Biochemist: How does a small protein grip a site that combines aromatic side chains, exposed strand backbone and scattered charges? The target is a MarR-family transcriptional regulator from Gammaproteobacteria, and the binder is a 91-residue minibinder.

Target: MLIRNTLQPTDIGRIILLHSEYYSATEGYDHTFEAYVAEPLAQFALRTNPRERIWIAESNNQIVGVICICDAGNNVAQLRWYIVHSSLQGTGLGKRLLISAIEFCSLHNYLRIQLWTAKGLDSAKAMYLRNGFSLVAEKTHVIWGAERTEQCYEKPIA

Starting binder: YAFGPPNAEDDDPPLPEAQQAALARIIREEGEKGLRRIYDELFALAARPGVPAETLRRELRAVREIAYATEDKKLIKLLGELSQAFFKANS

Structure prediction before any mutation:
């Protein structure tokens, strides 16, 4: 397994597909979820910012894990596109990616890390709480084809 | 497990400036006691029937941003604890 920090041709499409296949099957998210992932990912791919980084885990020429740190301004890092392929869940890859992103944020002098997730993703919630994130906001609205609750977790960086 | 979109709170109008200033004054003058008192009021507000969710989100966000602006590590830690308790009770 290889973890790389560079985007290559086909990666944007493969990352979008990894998200859309997984969440359409597990949570019933409709096609608007693909757009929700695709638009900001495309914008990230066109930027060059030394305070931003993507980690792409690759196994057998397949993307099996992703995490990204984006600069949200005011020394806030936004953690984005975090997913592990179902075949690699329970292997520690998710924790490895999260720790790498947190260490990057500390080295680059962010004050806090913020992320938005869906309510009900219980193993992800447990991982965030174990790593010093706190639930700080919640919004219920119609998104991805149904009424859903998004939750914001934040971790202060010492 | 974390998505890429803009902050879901960005569509909310900001808390009126006078209300933000009042919260900031309480937190500046009373510190941790002020923050606890603000959350006591938020718990009471959340318990009232018919309170719009937007009203709670706007105040919670303002309190959060004011607390982070202090850069007071004890206050920021307390914010996280109060926030978790709030959403456990009202989620």
């Amino acid at each position: 397994m290889l973890i790389r920090n560079t985007l290559q041709p086909t990666d944007i499409g493969r990352i979008i597909l990894l998200h859309s296949e997984y969440y359409s099957a597990t949570e019933g998210y409709d096609h608007t979820f693909e757009a929700y992932v695709a638009e900001p990912l495309a914008q990230f791919a066109l930027r060059t910012n030394p305070r931003e980084r993507i980690w792409i885990a690759e196994s057998n020429n397949q993307i099996v894990g992703v995490i990204c740190i984006c600069d949200a301004g005011n020394n806030v890092a936004q953690l984005r596109w975090y997913i592990v392929h179902s075949s690699l869940q329970g292997t520690g890859l998710g924790k490895r990616l999260l720790i790498s992103a947190i260490e990057f944020c500390s080295l680059h002098n962010y004050l806090r890390i913020q992320l938005w997730t869906a309510k009900g993703l219980d193993s992800a919630k447990a991982m965030y709480l174990r790593n010093g994130f706190s639930l700080v906001a919640e919004k219920t609205h119609v998104i991805w084809g149904a009424e859903r609750t998004e939750q914001c977790y934040e971790k202060p960086i010492a | 497990y974390a998505f890429g979109p803009p902050n879901a709170e960005d569509d909310d109008p900001p808390l009126p400036e006078a209300q933000q200033a009042a919260l900031a004054r309480i937190i500046r003058e009373e510190g941790e006691k002020g923050l606890r008192r603000i959350y006591d009021e938020l718990f009471a507000l959340a318990a009232r029937p018919g309170v719009p969710a937007e009203t709670l989100r706007r105040e919670l966000r303002a309190v959060r941003e004011i607390a982070y602006a202090t850069e007071d590590k004890k206050l920021i830690k307390l914010l996280g604890e109060l926030s978790q308790a709030f959403f456990k009770a009202n989620s």

Structural biologist: The binder lays its N-terminal loop among the aromatics and its third and fourth helices against the strands. All structures and binding changes here are predictions, not measurements. Each trial changes the baseline, the best binder so far.

Biochemist: First come R to M at position 64 and K to R at position 73. In helix 3, R64 hydrogen-bonds to the target's V136 backbone and forms a salt bridge with its E154; in helix 4, K73 grazes target A158. Is predicted binding worse?

Structural biologist: Yes, far worse. No reliable pose emerges, so the new contacts are unknown. Losing the arginine's polar links is a plausible cause, though neither change is isolated.

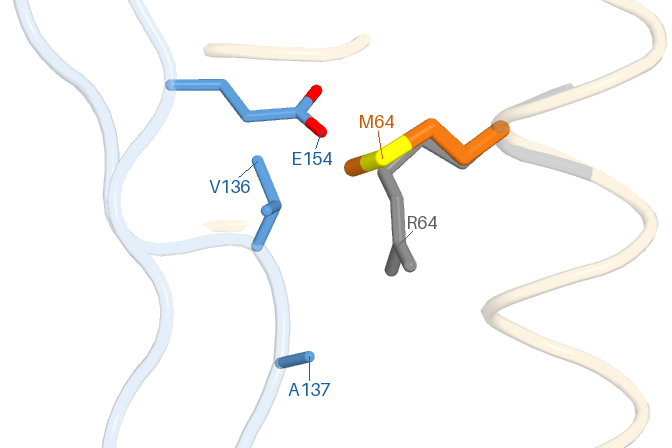
R to M at position 64, overlaid on the earlier pose, with the old side chain gray, the new orange, and target V136, A137 and E154 blue. Here and below, any dashes link polar atoms that lie close in one sampled model; the text goes by what most predictions agree on, which may be fewer bonds.

Biochemist: In the loop, take Y to W at position 1 and F to V at position 3. Y1 rests against target Y82, V84 and A124, and F3 among target Y23, Y29, F33 and W144. What happens to binding?

Structural biologist: It is predicted to weaken. W1 shifts toward target G94 and M127, V3 loses target Y29 and W144, and the backbone bonds to target Y82 and W116 disappear. The loop probably fits less snugly.

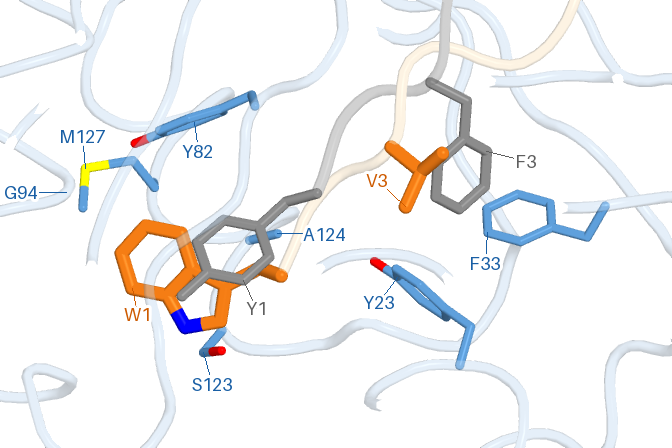
Y to W at position 1 and F to V at position 3, with target Y23, F33, Y82 and M127.

Biochemist: Consider F to L at position 3, P to L at position 6, A to V at position 8 and S to G at position 91. F3 occupies that aromatic cluster, P6 has no steady partner, A8 touches target W116 and K139, and S91 hydrogen-bonds to target K119 and E138. Is predicted affinity enhanced?

Structural biologist: No, diminished. L3 keeps the aromatic neighbours, but the other new residues make only glancing contacts, and binder N7 loses target Q114 and W116. Several small losses may add up.

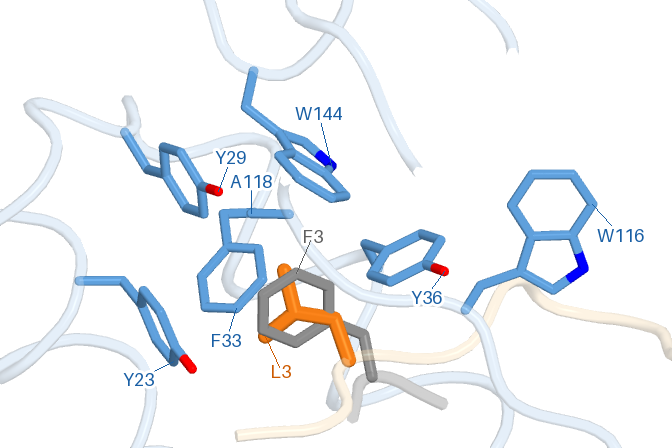
F to L at position 3, with target Y23, Y29, F33 and W144.

Biochemist: Next is Q to N at position 84, in helix 4, where glutamine just brushes target L129, S134 and L135. Is this predicted to bind worse?

Structural biologist: No, better, and it becomes the baseline. N84 lies against target S134 and hydrogen-bonds to the L135 backbone. The shorter side chain apparently places its amide where the strand can use it.

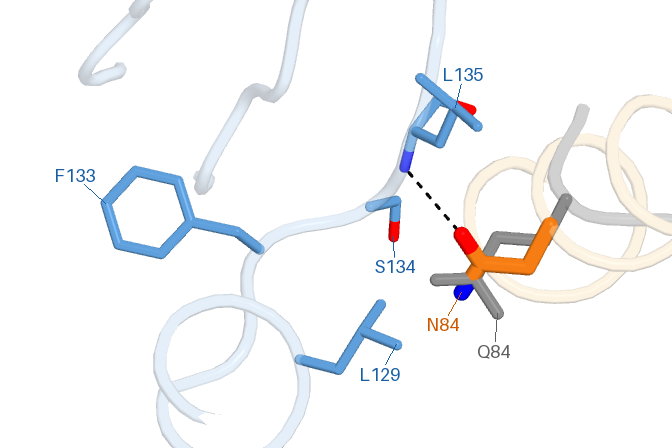
Q to N at position 84, with target S134 and L135.

Biochemist: Explain the effect of F to L at position 3, P to Q at position 6, G to A at position 80 and F to W at position 87. F3 sits in the cluster, P6 now touches target W116, G80 skims target S134, and F87 covers target L135 through E138.

Structural biologist: They impair predicted binding. W87 adds a bond to the target's V136 backbone and A80 still skims S134, but L3 loses its backbone pairing with target W116 and Q6 moves to target Y36. A loosened loop may contribute.

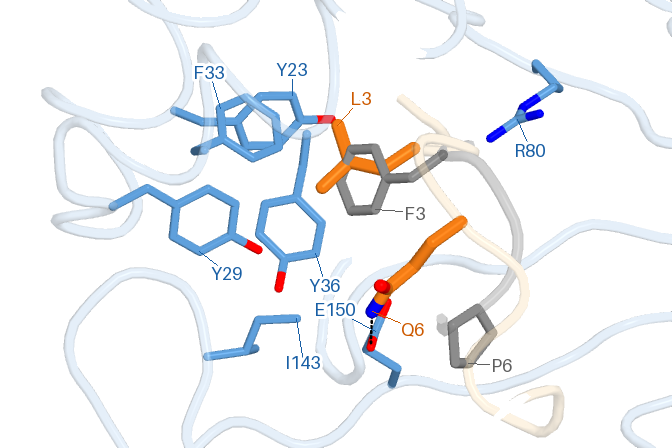
F to L at position 3 and P to Q at position 6, with target Y23, Y29, F33 and Y36.

Biochemist: What about R to Y at position 64, replacing the arginine that links target V136 and E154? Does computed affinity rise?

Structural biologist: No, it falls sharply. Tyrosine touches both residues and hydrogen-bonds to E154, but the salt bridge and the bond to the V136 backbone are gone. Arginine's charge and reach seem to matter here.

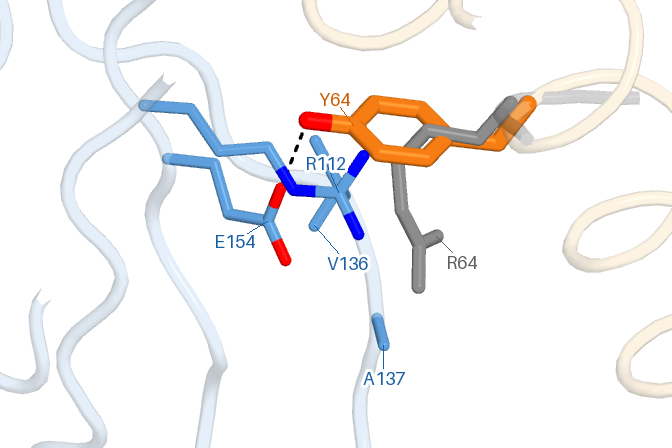
R to Y at position 64, with target R112, V136 and E154.

Biochemist: Now G to S at position 4 and E to Y at position 65. The G4 backbone hydrogen-bonds to target Y36, and E65, in helix 3, forms a salt bridge with target R112. Is modelled binding worse?

Structural biologist: No, it improves, and both changes join the baseline. S4 meets target W116 and hydrogen-bonds to target E150. Y65 makes only light contact, but binder Y68 gains packing and a hydrogen bond with target E154. Either change could be responsible.

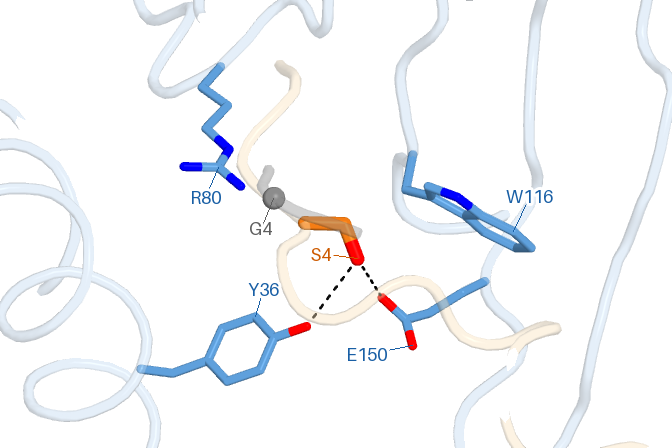
G to S at position 4, with target Y36, W116 and E150.

Biochemist: Take Y to Q at position 1, A to R at position 8, N to Q at position 84 and S to N at position 91. On the target, Y1 contacts Y82, V84, A124 and M127; A8 contacts W116 and K139; N84 holds S134 and L135; and S91 bonds to K119 and E138. What do these changes do?

Structural biologist: They greatly impair predicted binding, and the pose shifts. Q1 loses the ring's packing, R8 approaches the like-charged target R80, Q84 gives up the backbone bond, and N91 keeps only K119. Binder A2 also unpairs from target W81 and Y82, suggesting a dislodged loop.

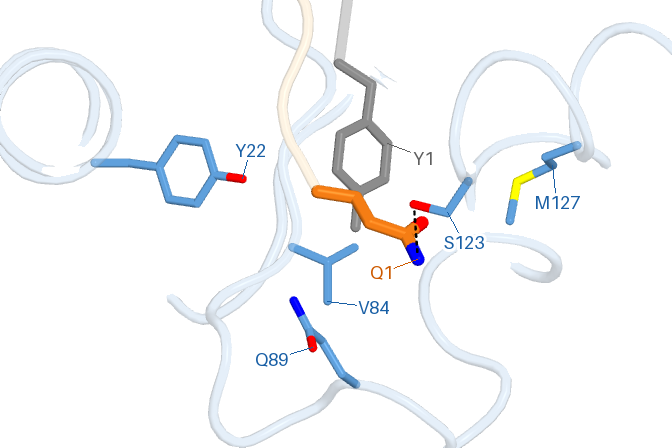
Y to Q at position 1, with the old binder overlaid on the new pose, near target Y22, V84 and S123.

Biochemist: Consider Y to F at position 1, F to L at position 3, A to V at position 8 and R to H at position 57. Y1 and F3 occupy their aromatic sites, A8 touches target W116 and K139, and R57, in helix 3, sits against that same lysine. Is predicted affinity higher?

Structural biologist: No, lower. F1 and L3 keep their packing partners, but V8 and H57 have no steady contact, and binder S4 loses target W116 and E150. The loop's weaker hold around W116 may contribute.

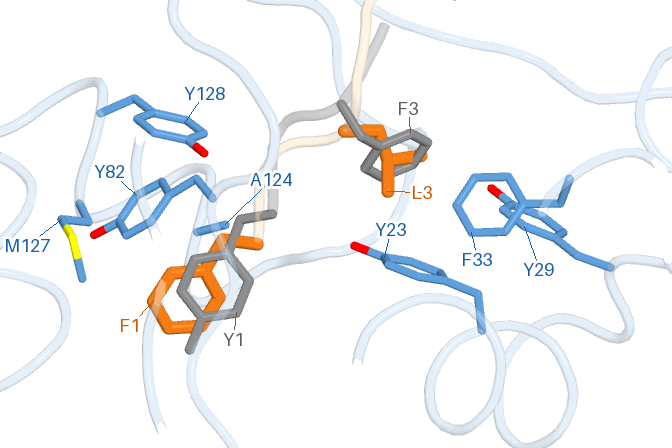
Y to F at position 1 and F to L at position 3, with target Y23, F33, Y82 and A124.

Biochemist: Next are Y to F at position 1, D to E at position 10, E to R at position 29 and E to I at position 59. Only Y1 has steady contacts, including target Y82, V84 and A124. Should we expect worse binding?

Structural biologist: No, the prediction is better, and all four enter the baseline. F1 keeps the backbone bonds and adds target Y22, I83 and Q89 while leaving M127. The other three stay off the interface. The pocket may suit a ring without a hydroxyl, but that change is not isolated, and it also appears in the previous, weaker variant.

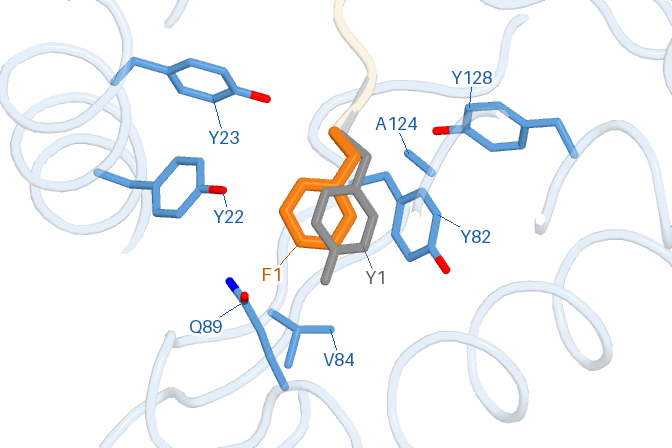
Y to F at position 1, with target Y22, Y82, V84 and Q89.

Biochemist: Explain what N to G at position 7 and E to Q at position 81 do. N7 now lacks a steady partner, and E81, in helix 4, grazes target S134.

Structural biologist: They leave predicted binding about the same, so the baseline stays. Neither new residue holds the target, suggesting that these side chains contribute little.

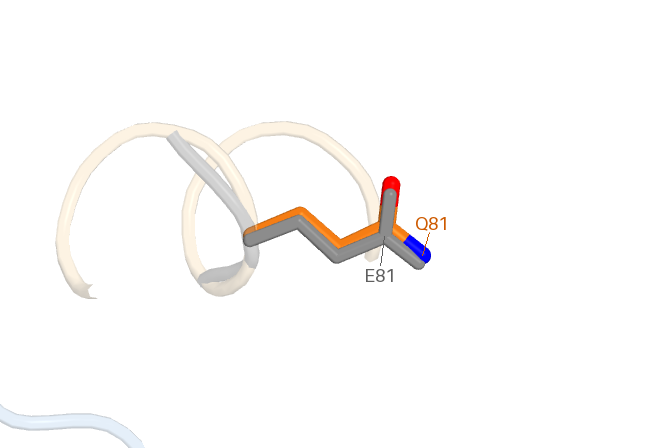
E to Q at position 81, with no target residue near enough to draw.

Biochemist: Take F to H at position 87, where the ring covers target L135 through E138. Is computed affinity enhanced?

Structural biologist: No, diminished. H87 bonds to the target's V136 backbone but loses E138, and binder A8 and E9 slip off target W116. This strand probably prefers a broader nonpolar ring.

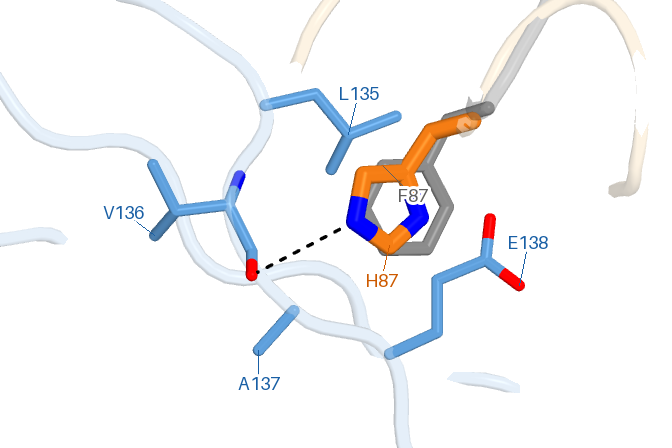
F to H at position 87, with target L135, V136, A137 and E138.

Biochemist: Now F to L at position 3, in the aromatic cluster, and N to K at position 84, which holds target S134 and L135. Is predicted binding worse?

Structural biologist: Yes, much worse. L3 loses target Y29 while gaining T117 and A118, and K84 only brushes target L135. Losing the amide's hydrogen bond may compound a poorer fit in the cluster.

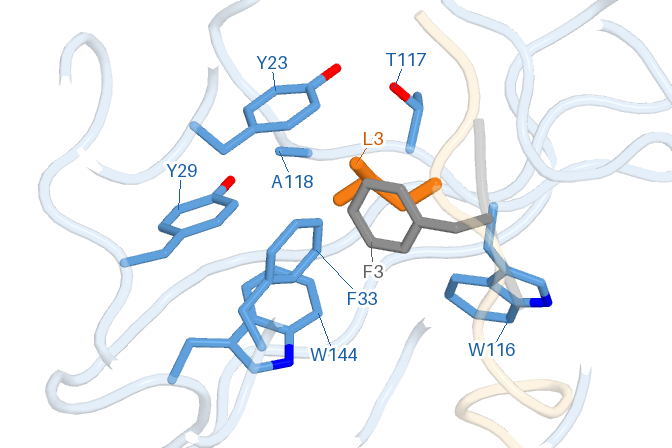
F to L at position 3, with target Y23, Y29, F33 and W144.

Biochemist: What does G to A at position 80 do alone? Glycine scarcely reaches target S134.

Structural biologist: It impairs modelled binding. A80 makes the same faint contact, while binder K73 and I76 lose packing against target A158 and P156. The methyl might nudge helix 4, but the local contacts do not explain the result.

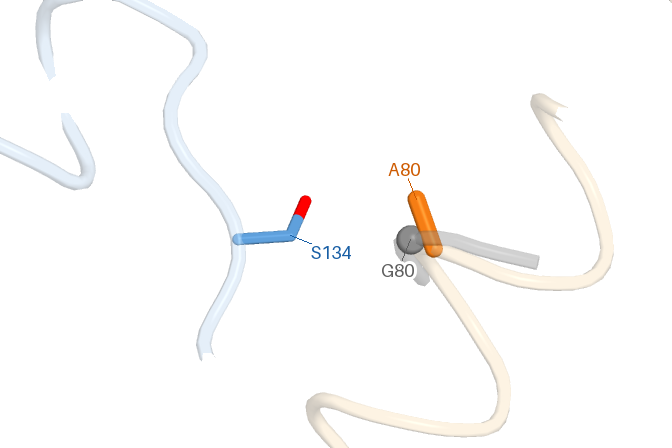
G to A at position 80, with target S134.

Biochemist: Consider P to A at position 6 and A to T at position 8. P6 has no steady partner, and A8 rests on target W116. Does predicted affinity increase?

Structural biologist: No, it is comparable, and neither change is kept. A6 grazes target Y36 and W116, while T8 retains W116 and bonds through its backbone to target K139. Preserved packing may explain the tolerance.

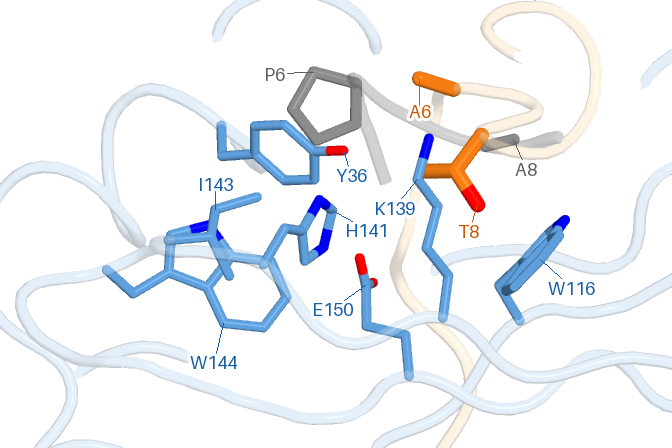
A to T at position 8 and P to A at position 6, with target Y36, W116 and K139.

Biochemist: Which design is best overall?

Structural biologist: The baseline from the tenth trial, predicted to bind far better than the start. Its new residues are F1, S4, E10, R29, I59, Y65 and N84.

Final binder: FAFSPPNAEEDDPPLPEAQQAALARIIRREGEKGLRRIYDELFALAARPGVPAETLRRILRAVRYIAYATEDKKLIKLLGELSNAFFKANS

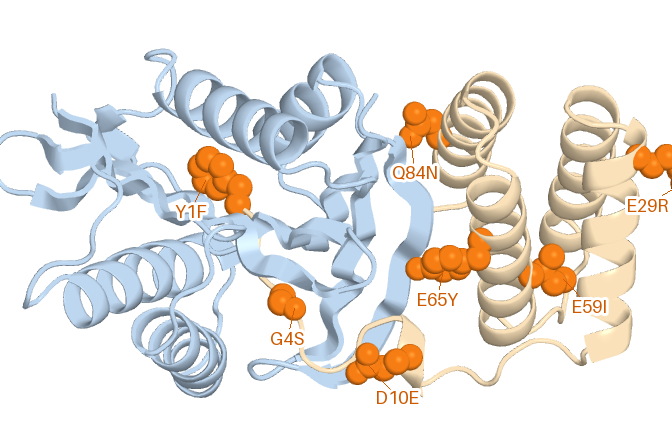
The final complex, with the target pale blue, the binder pale orange, and side chains that differ from the start as orange spheres.

Biochemist: What does this target want from a binder?

Structural biologist: The predictions favor a loop with phenylalanines at positions 1 and 3, whose first three residues pair with the backbone of target W81, Y82 and W116. Along the strands, they favor arginine at 64 for target V136 and E154, a short amide at 84 for the target's L135 backbone, glycine at 80 and a nonpolar ring at 87.

Single changes argue against tyrosine at 64, alanine at 80 and histidine at 87. Aliphatic residues at 3, tryptophan or glutamine at 1, valine or arginine at 8, and lysine at 84 appear only in designs predicted to bind worse, though always alongside other changes. At 64 and 87, a new hydrogen bond does not appear to repay lost charge pairing or packing.